Q: The target is a DUF4222 domain-containing protein from Enterobacteriaceae, with this sequence: MTIENSGLTAGGRAHPEIRPGDKWKDSRGGIVIIESYRFGRVTYCREGYSSPCFCTPERLAREFEFISSAPGT

The starting antibody Fv, numbered sequentially along each chain, is: VH: QVQLVQSGAEVKKPGASVKVSCRASGYTFTDYNISWVRQAPGQGLEWMGWINIYDDLTDYSQKLQGRVTMTTDTSTNTVYMELRTLQSDDTAVYYCARMGDGTKPDSRPPPKDVWGQGTTVTVSS VL: DVVMTQSPLSLPVTLGQPASISCRSSQSLRTPFNKSLLNWFQQGPGQSPRRLIYKASDRSSGVPDRFSGSGSGTDFTLKISRVEAEDVGVYYCMQMRSSRYTFGGGTKVEIK

This is the structural model for those sequences.
């Protein structure tokens, strides 16, 4: 049996789990859907916008609230 | 009124670098990305990359990744684009543009796009 | 990167007649909100580009209603219902669906 100690003693993650297709909401309750997370950058789409939106994972965690994961992966 | 004003024309030799400036005025500089787009003589438009000023994030075209760097100076509302290891096929007009991408929550419809006047960069031996 | 393919490359038109330009993407441009993030730009001779259409079909402010965009997913069309002299220039589609934007190759519209 493998012991799952790696990372457990350092406390929590530096940021929440961020995966393409996940739903989050902003402080006004607006829904955003994650497009990608790589190289320190979160790309997400927002209803009504003509382009993707961008932020750091730290800002996502600070200013948005996770709702749900994408169906099936 | 919203403006993007670019630095003047440049003549460079192969192997050199060029750094073009783009000064924004008339809007909140950090609200929107700035893209750089170039156009070689007689050719179409080529997107080079964008910079997200608020979070200091960038993305570059796959073709130019590793040769291009975009930076800002928020004290002067200025974006810079640096292209390194220039070759003759880098001869082009270089535009900065605000295309309405960014993270402003109430931007519907998107704001009108704004383009700089273009900067001619000539690379010759 | 998403590849954008335009046709035709050159489009001679008669004043007052309709014109139609096609754009195809190598990947779907549709968002989970069922909109396609496809723009159309116009560049007149010696001018900076300007946006005509965003989200495949929405006209930018100040763009005449003779310009219309349609399509979704991977296939898109720009139409000019009656070409005017000021419409000469090169038209580009551009996807903003991925974080790395790409233009189509352009369609040159000229009066024959």
């Amino acid at each position: 049996m493998t012991i799952e100690n790696s990372g457990l003693t350092a406390g929590g993650r530096a940021h929440p789990e961020i995966r393409p297709g996940d739903k989050w909401k902003d402080s006004r309750g607006g829904i955003v859907i994650i497009e990608s997370y790589r190289f320190g950058r979160v790309t997400y789409c927002r209803e009504g916008y003509s382009s993707p939106c961008f932020c750091t994972p730290e800002r996502l965690a600070r200013e948005f609230e996770f709702i749900s994961s994408a169906p099936g992966t | 009124q919203v403006q993007l004003v670019q630095s003047g024309a440049e003549v460079k030799k192969p192997g050199a670098s060029v750094k073009v400036s783009c000064r924004a005025s008339g809007y909140t500089f950090t609200d929107y990305n700035i893209s750089w787009v170039r156009q070689a003589p007689g050719q179409g438009l080529e997107w080079m990359g964008w910079i997200n000023i608020y979070d200091d994030l960038t993305d570059y075209s796959q073709k130019l990744q590793g040769r291009v760097t975009m930076t800002t100076d928020t004290s002067t509302n200025t974006v810079y684009m640096e292209l390194r290891t220039l070759q003759s096929d880098d001869t082009a007009v270089y535009y900065c543009a605000r295309m309405g991408d960014g993270t402003k929550p109430d931007s519907r419809p998107p704001p009108k796009d704004v383009w700089g006047q273009g900067t001619t960069v000539t690379v010759s031996s | 990167d998403v590849v954008m393919t335009q046709s035709p490359l050159s489009l001679p038109v008669t004043l007052g007649q309709p014109a139609s330009i096609s754009c195809r993407s190598s990947q779907s441009l549709r968002t989970p909100f069922n909109k396609s993030l496809l723009n159309w730009f116009q560049q007149g001779p010696g001018q900076s580009p300007r946006r005509l259409i965003y989200k495949a079909s929405d006209r930018s402010s100040g763009v005449p209603d003779r310009f219309s965009g349609s399509g979704s997913g991977t296939d898109f069309t720009l139409k000019i219902s009656r070409v005017e002299a000021e419409d000469v220039g090169v038209y580009y589609c551009m996807q903003m669906r991925s974080s790395r934007y790409t233009f189509g190759g352009g369609t040159k519209v000229e009066i024959k």

A: The structures and binding effects that follow may be plausible, but all are computed and none is measured.

Q: Writing H: and L: for the antibody's heavy and light chains, and no prefix for the target, what does H:D55G/L:F33I do? H:D55 in CDR-H2 lies against C55 and T56, hydrogen-bonds to the T56 backbone and forms a salt bridge with R59. L:F33 in CDR-L1 rests on I33, C45, R46 and E47.

A: Predicted affinity is far lower, so the parent stays. The mutant has no reliable pose from which to read contacts. Losing a charge pair and an aromatic ring together may simply remove too much support.

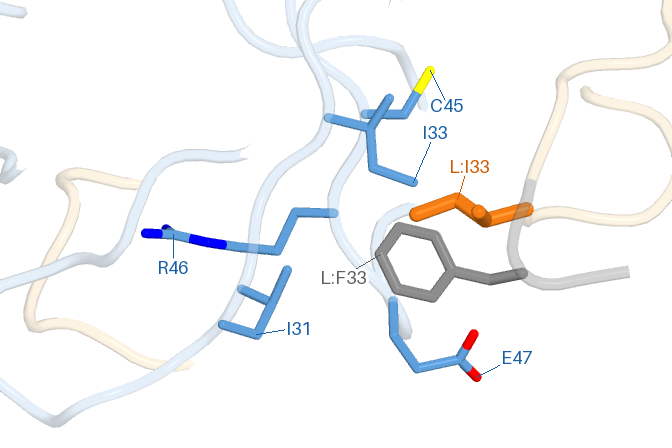
L:F33I near target I33, C45, R46 and E47, with the old side chain gray, the new one orange and target residues blue. The close-ups each come from a single predicted structure, whose polar contacts are dashed; the text follows the consensus of the predictions, so the two can differ.

Q: What about H:D101W/L:S99R? H:D101 in CDR-H3 only grazes S51, P52 and F54, while L:S99 in CDR-L3 hydrogen-bonds to R41 and touches F54.

A: This mutant is predicted to bind worse and is dropped. The tryptophan settles against Y49 and S50, but L:R99, though still on F54, brings a positive charge close to R41. Repulsion there could outweigh the added packing.

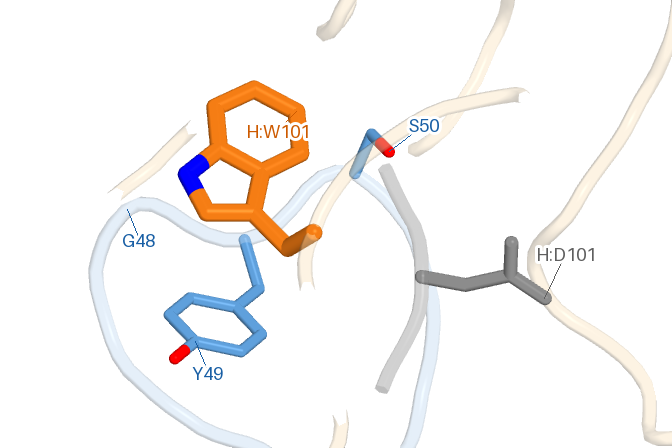
H:D101W beside target G48, Y49 and S50, with the parent overlaid on the mutant's pose.

Q: H:D101L/L:F33E replaces that same lightly engaged aspartate, along with the ring on I33 and C45. How does it fare?

A: It is predicted to destabilize the complex, and the parent is kept. H:L101 meets S51, C53 and F54, but L:E33 hardly reaches I33 and C45, and neighboring L:P32 loses I33. A carboxylate is probably a poor cover for this nonpolar patch, especially with E47 nearby.

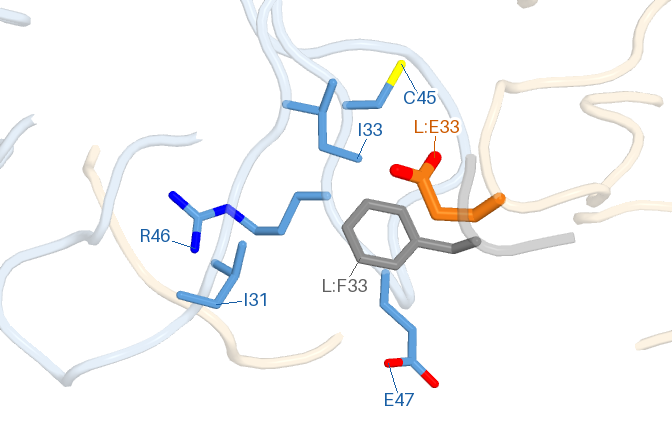
L:F33E with target I31, I33, C45, R46 and E47.

Q: H:T103I/H:S107P falls entirely in CDR-H3, where H:T103 sits against F54 and H:S107 skims Y49. What happens?

A: Predicted affinity is higher, and this becomes the parent. Neither new side chain makes much contact: H:I103 brushes R46 and R59, and H:P107 brushes R28. However, H:D101 now lies against Y49 and hydrogen-bonds to S50, including its backbone, while H:D106 gives up a salt bridge with R28. The benefit seems to come from a reshaped loop, and cannot be assigned to either mutation alone.

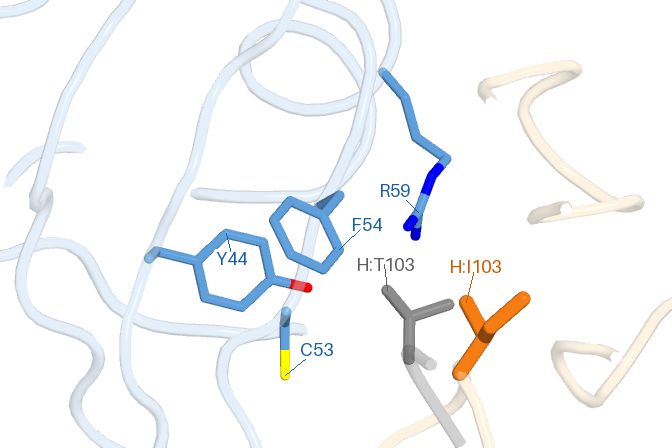
H:T103I among target Y44, C53, F54 and R59.

Q: In this parent, H:P105 contacts D26, R28 and R46, and the H:D106 backbone hydrogen-bonds to Y49. What does H:P105A/H:D106G do?

A: Predicted affinity is essentially unchanged, so neither mutation is adopted. H:A105 now makes a backbone bond to Y49, and H:G106 is barely within reach of R28 and Y49. Main-chain bonding needs no particular side chain, which may explain the tolerance.

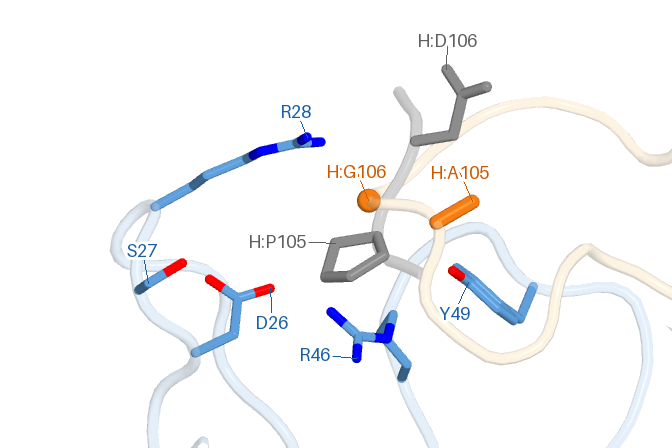
H:P105A/H:D106G near target D26, R28, R46 and Y49.

Q: And H:L57P/H:D59S in CDR-H2? H:L57 nestles against R41, F54 and C55, and H:D59 forms a salt bridge with R41.

A: The pair is predicted to destabilize the complex severely and is discarded. H:P57 scarcely reaches R41, H:S59 has no lasting contact, and H:D101 loses its hold on Y49 and the S50 backbone. Giving up both nonpolar packing and the countercharge to R41 probably loosens this side of the interface.

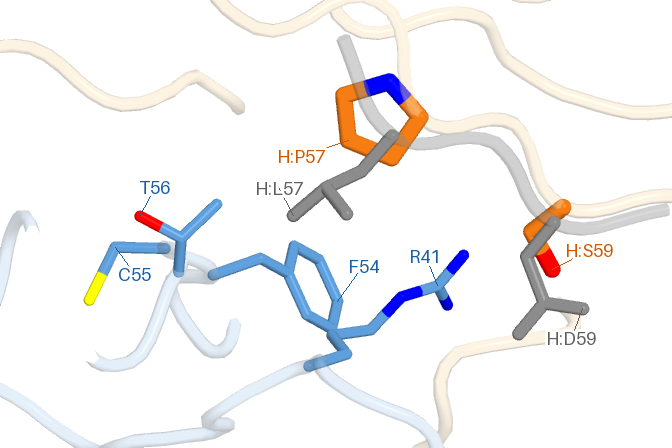
H:L57P/H:D59S facing target R41, F54, C55 and T56.

Q: H:L57V/L:F33K changes that leucine again, together with the phenylalanine, which in this parent spans I31, I33, C45, R46 and E47. What is the result?

A: It is predicted to bind much worse, leaving the parent in place. No dependable pose emerges, so any explanation is tentative. Valine may be too short to reach F54 and C55, and lysine puts a charge where a flat hydrophobic ring was.

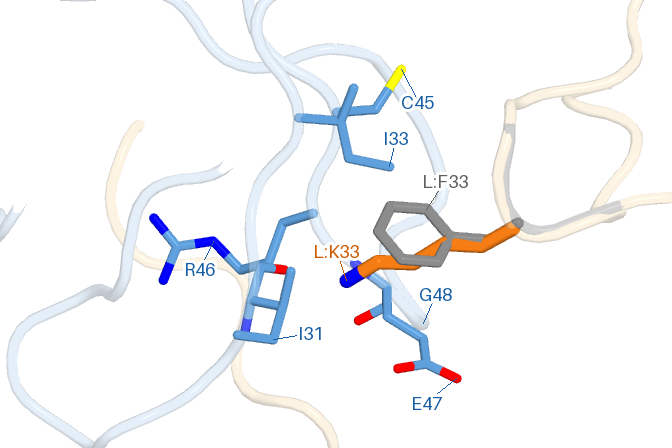
L:F33K overlaid on the parent's pose, near target I31, I33, C45, R46 and E47.

Q: What about L:F33Y/L:R97K? Besides the ring on the I33 patch, it changes L:R97 in CDR-L3, the salt-bridge partner of E35.

A: Predicted affinity is lower, and the mutant is set aside. L:Y33 retains most of the packing and adds a hydrogen bond to the I31 backbone, while L:K97 still pairs with E35. H:G102 loses a backbone bond to Y49, but the contacts do not clearly explain the decline.

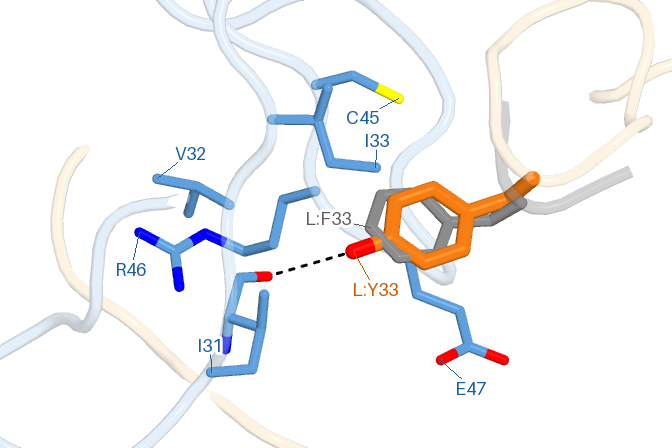
L:F33Y against target I31, I33, C45, R46 and E47.

Q: H:D106 bonds to Y49 through its backbone, and L:S99 touches F54. How does H:D106R/L:S99G compare?

A: It is predicted to bind about as well as the parent, which stays. H:R106 keeps the backbone bond despite the reversed charge, and L:G99 only brushes F54. Neither original side chain appears essential, and glycine, unlike the earlier arginine at L:99, puts no charge beside R41.

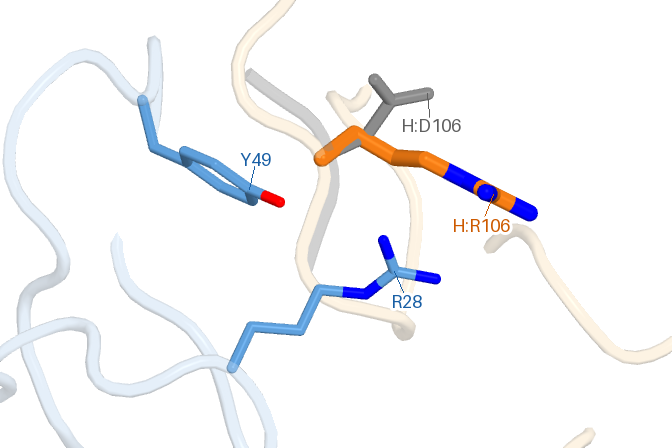
H:D106R beside target R28 and Y49.

Q: H:P105N/L:F33W alters the proline on D26, R28 and R46, and the ring on I33 and C45. What follows?

A: Predicted affinity holds about level, and the parent is retained. H:N105 touches D26 and F64 and hydrogen-bonds to R28 and R46, with no net benefit for the mutant. L:W33 still covers I33, C45, R46 and E47, suggesting that the patch can accommodate a larger, mostly nonpolar ring.

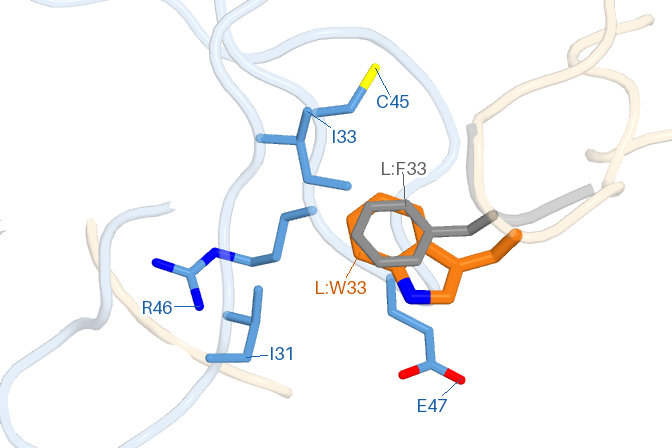
L:F33W against target I31, I33, C45, R46 and E47.

Q: H:N33 in CDR-H1 has no persistent contact in this parent, while H:N52 in CDR-H2 hydrogen-bonds to the F54 backbone. What does H:N33R/H:N52S do?

A: It is predicted to destabilize the complex and is not kept. H:R33 reaches F54 and hydrogen-bonds to S51 and the P52 backbone, but H:S52 falls out of contact and H:G102 loses Y49. The flexible arginine's new bonds may not make up for the asparagine's hold on the target strand.

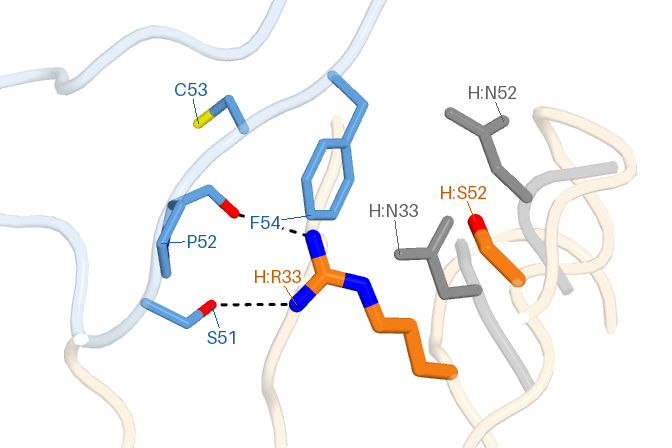
H:N33R/H:N52S along target S51, P52, C53 and F54.

Q: What about H:I103N/L:L37A? H:I103 lies at the fringe of R46 and R59, and L:L37 in CDR-L1 covers S50 and S51.

A: Predicted affinity is much lower, so the parent stands. H:N103 leans on R59, and L:A37 reaches only S50. Farther off, H:L57 loses F54, and H:D101 loses Y49 and the S50 backbone. Reduced support for the serine-bearing target loop, a change in CDR-H3 shape, or both could be responsible.

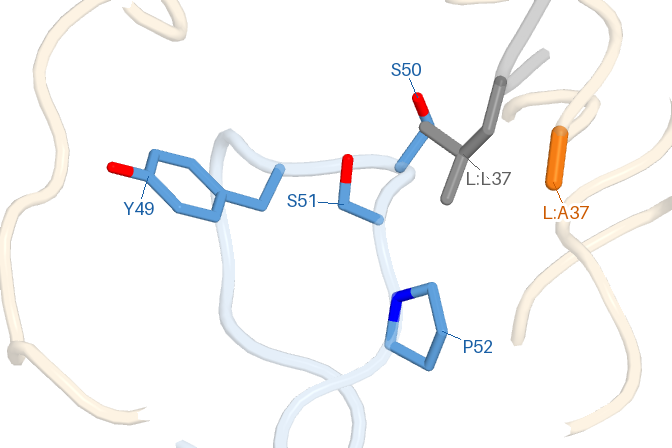
L:L37A next to target Y49, S50, S51 and P52.

Q: H:D59 pairs with R41, and L:K55 in CDR-L2 touches G48 and S50 and hydrogen-bonds to the G48 backbone. How does H:D59E/L:K55N fare?

A: No appreciable change in affinity is predicted, and the parent continues. H:E59 preserves the salt bridge, so the charge probably matters more than the exact length. L:N55 keeps only S50, which suggests that the bond to G48 is dispensable.

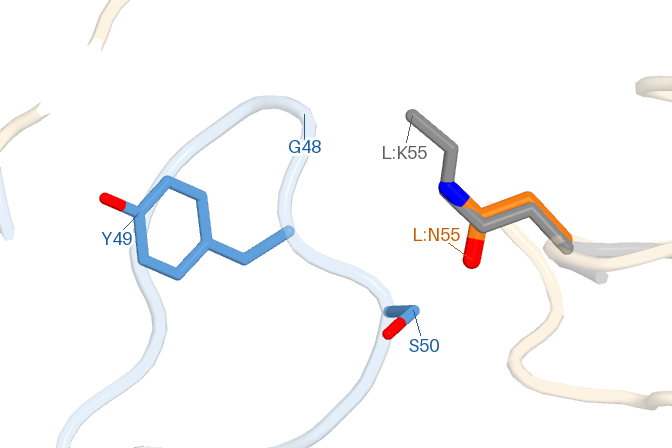
L:K55N near target G48, Y49 and S50.

Q: And H:D55H/L:L37T? The aspartate rests on C55 and pairs with R59, and the leucine lies across S50 and S51.

A: This mutant is predicted to bind far worse and is dropped. H:H55 still touches C55 and R59 and bonds to the F54 backbone, but the salt bridge is gone. L:T37, like alanine, misses S51. The pattern points to a need for negative charge at H:55 and reach at L:37, though neither position is changed alone.

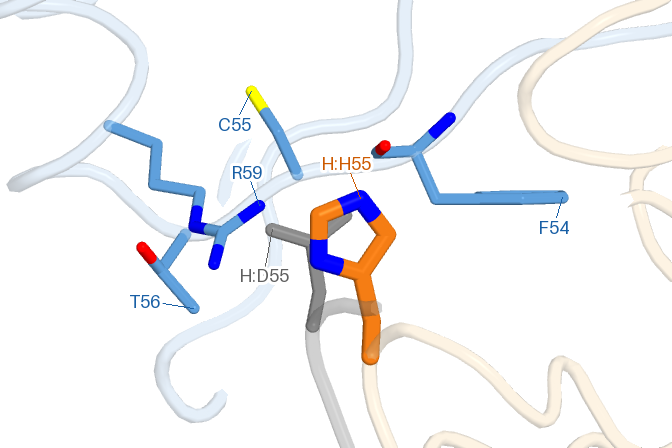
H:D55H with target F54, C55, T56 and R59.

Q: The H:G102 backbone hydrogen-bonds to Y49, and L:T31 in CDR-L1 touches C45. What does H:G102P/L:T31N do?

A: It is predicted to stabilize the complex, and both mutations pass into the new parent. H:P102 keeps the backbone bond and adds packing against Y49, while H:K104 gains a salt bridge with E63. L:N31 only skims C45. Proline may hold CDR-H3 in a shape that suits Y49, although its contribution cannot be separated from the asparagine's.

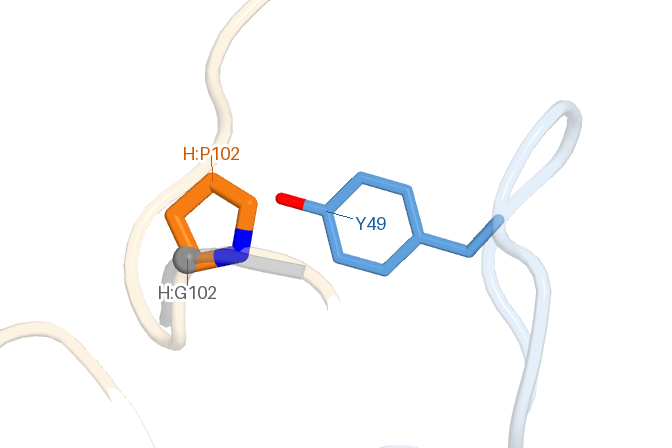
H:G102P beside target Y49.

Q: What about L:N34G/L:Y101F? L:N34 in CDR-L1 has no regular target partner, and L:Y101 in CDR-L3 just reaches S51.

A: Predicted affinity stays much the same, as does the parent. L:G34 remains out of contact, and L:F101 grazes S51 as the tyrosine does. The amide and hydroxyl removed here apparently contribute little.

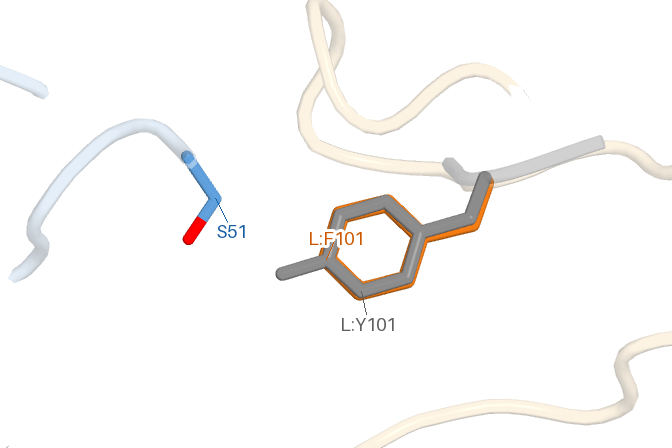
L:Y101F near target S51.

Q: H:N33 is still without a steady partner, and H:I103 brushes Y44 and R59. How does H:N33S/H:I103F compare?

A: The mutant is predicted to bind comparably and is not adopted. H:S33 stays clear of the target, H:F103 barely meets R46, and the salt bridge between H:K104 and E63 disappears. That bridge may be optional, and H:103 seems to accept another hydrophobic side chain.

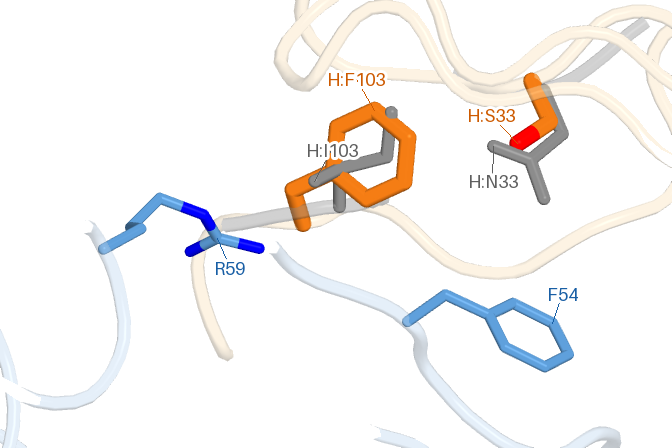
H:I103F/H:N33S with target F54 and R59.

Q: H:P102 lies against Y49, both it and H:K104 make backbone bonds to that tyrosine, and H:K104 also pairs with E63. What happens with H:P102M/H:K104P?

A: A large destabilization of the complex is predicted, and the parent is kept. H:M102 touches Y49 without the hydrogen bond, while H:P104 keeps its backbone bond but cannot pair with E63. H:D101 also loses Y49 and the S50 backbone. Since the E63 bridge can be lost at little cost, a loop distorted by moving the proline seems the likelier cause.

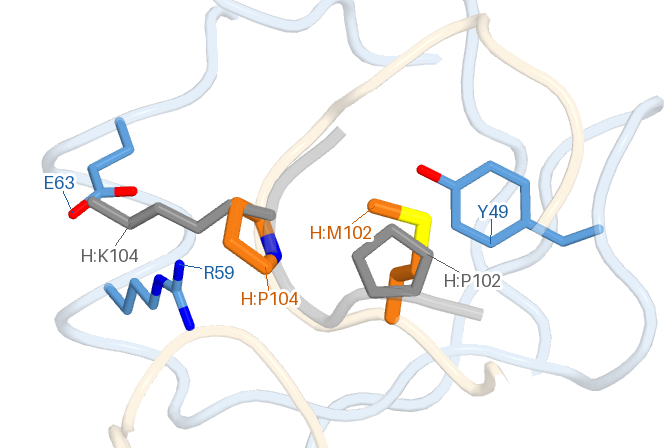
H:K104P/H:P102M near target Y49, R59 and E63.

Q: Which design comes out best overall?

A: The parent carrying H:G102P/H:T103I/H:S107P/L:T31N is predicted to bind far better than the start, with moderate confidence in its modelled interface. Its sequence is: VH: QVQLVQSGAEVKKPGASVKVSCRASGYTFTDYNISWVRQAPGQGLEWMGWINIYDDLTDYSQKLQGRVTMTTDTSTNTVYMELRTLQSDDTAVYYCARMGDPIKPDPRPPPKDVWGQGTTVTVSS VL: DVVMTQSPLSLPVTLGQPASISCRSSQSLRNPFNKSLLNWFQQGPGQSPRRLIYKASDRSSGVPDRFSGSGSGTDFTLKISRVEAEDVGVYYCMQMRSSRYTFGGGTKVEIK

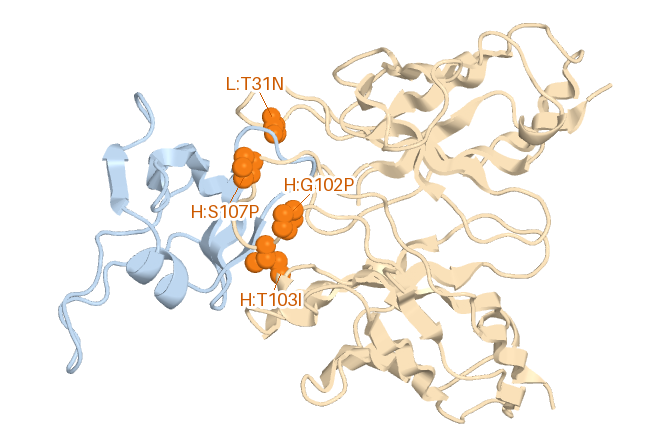
The whole final complex, with the target pale blue, the antibody pale orange and the side chains that differ from the start as orange spheres.

Q: What does this target want from a binder?

A: The predictions favor an acidic CDR-H2 facing the target's arginines: aspartate at H:55 for R59, and aspartate or glutamate at H:59 for R41. Alongside these, H:L57 covers F54 and C55, and H:N52 bonds to the F54 backbone. In the light chain they favor phenylalanine or tryptophan at L:33 over I33 and C45, leucine at L:37 across S50 and S51, and retaining L:R97 opposite E35.

The predicted gains center on CDR-H3 fitting against Y49 and S50, with aspartate at H:101, proline at H:102, a hydrophobic residue at H:103 and proline at H:107. Positions H:105, H:106, L:34 and L:55 look more forgiving.

The predictions disfavor a charge at L:33, a positive side chain beside R41, loss of the CDR-H2 acids, shorter replacements for either leucine, and shifting the proline from H:102 to H:104. Extra hydrogen bonds do not guarantee higher predicted affinity. Because the mutations come in pairs, each single-position preference remains an inference.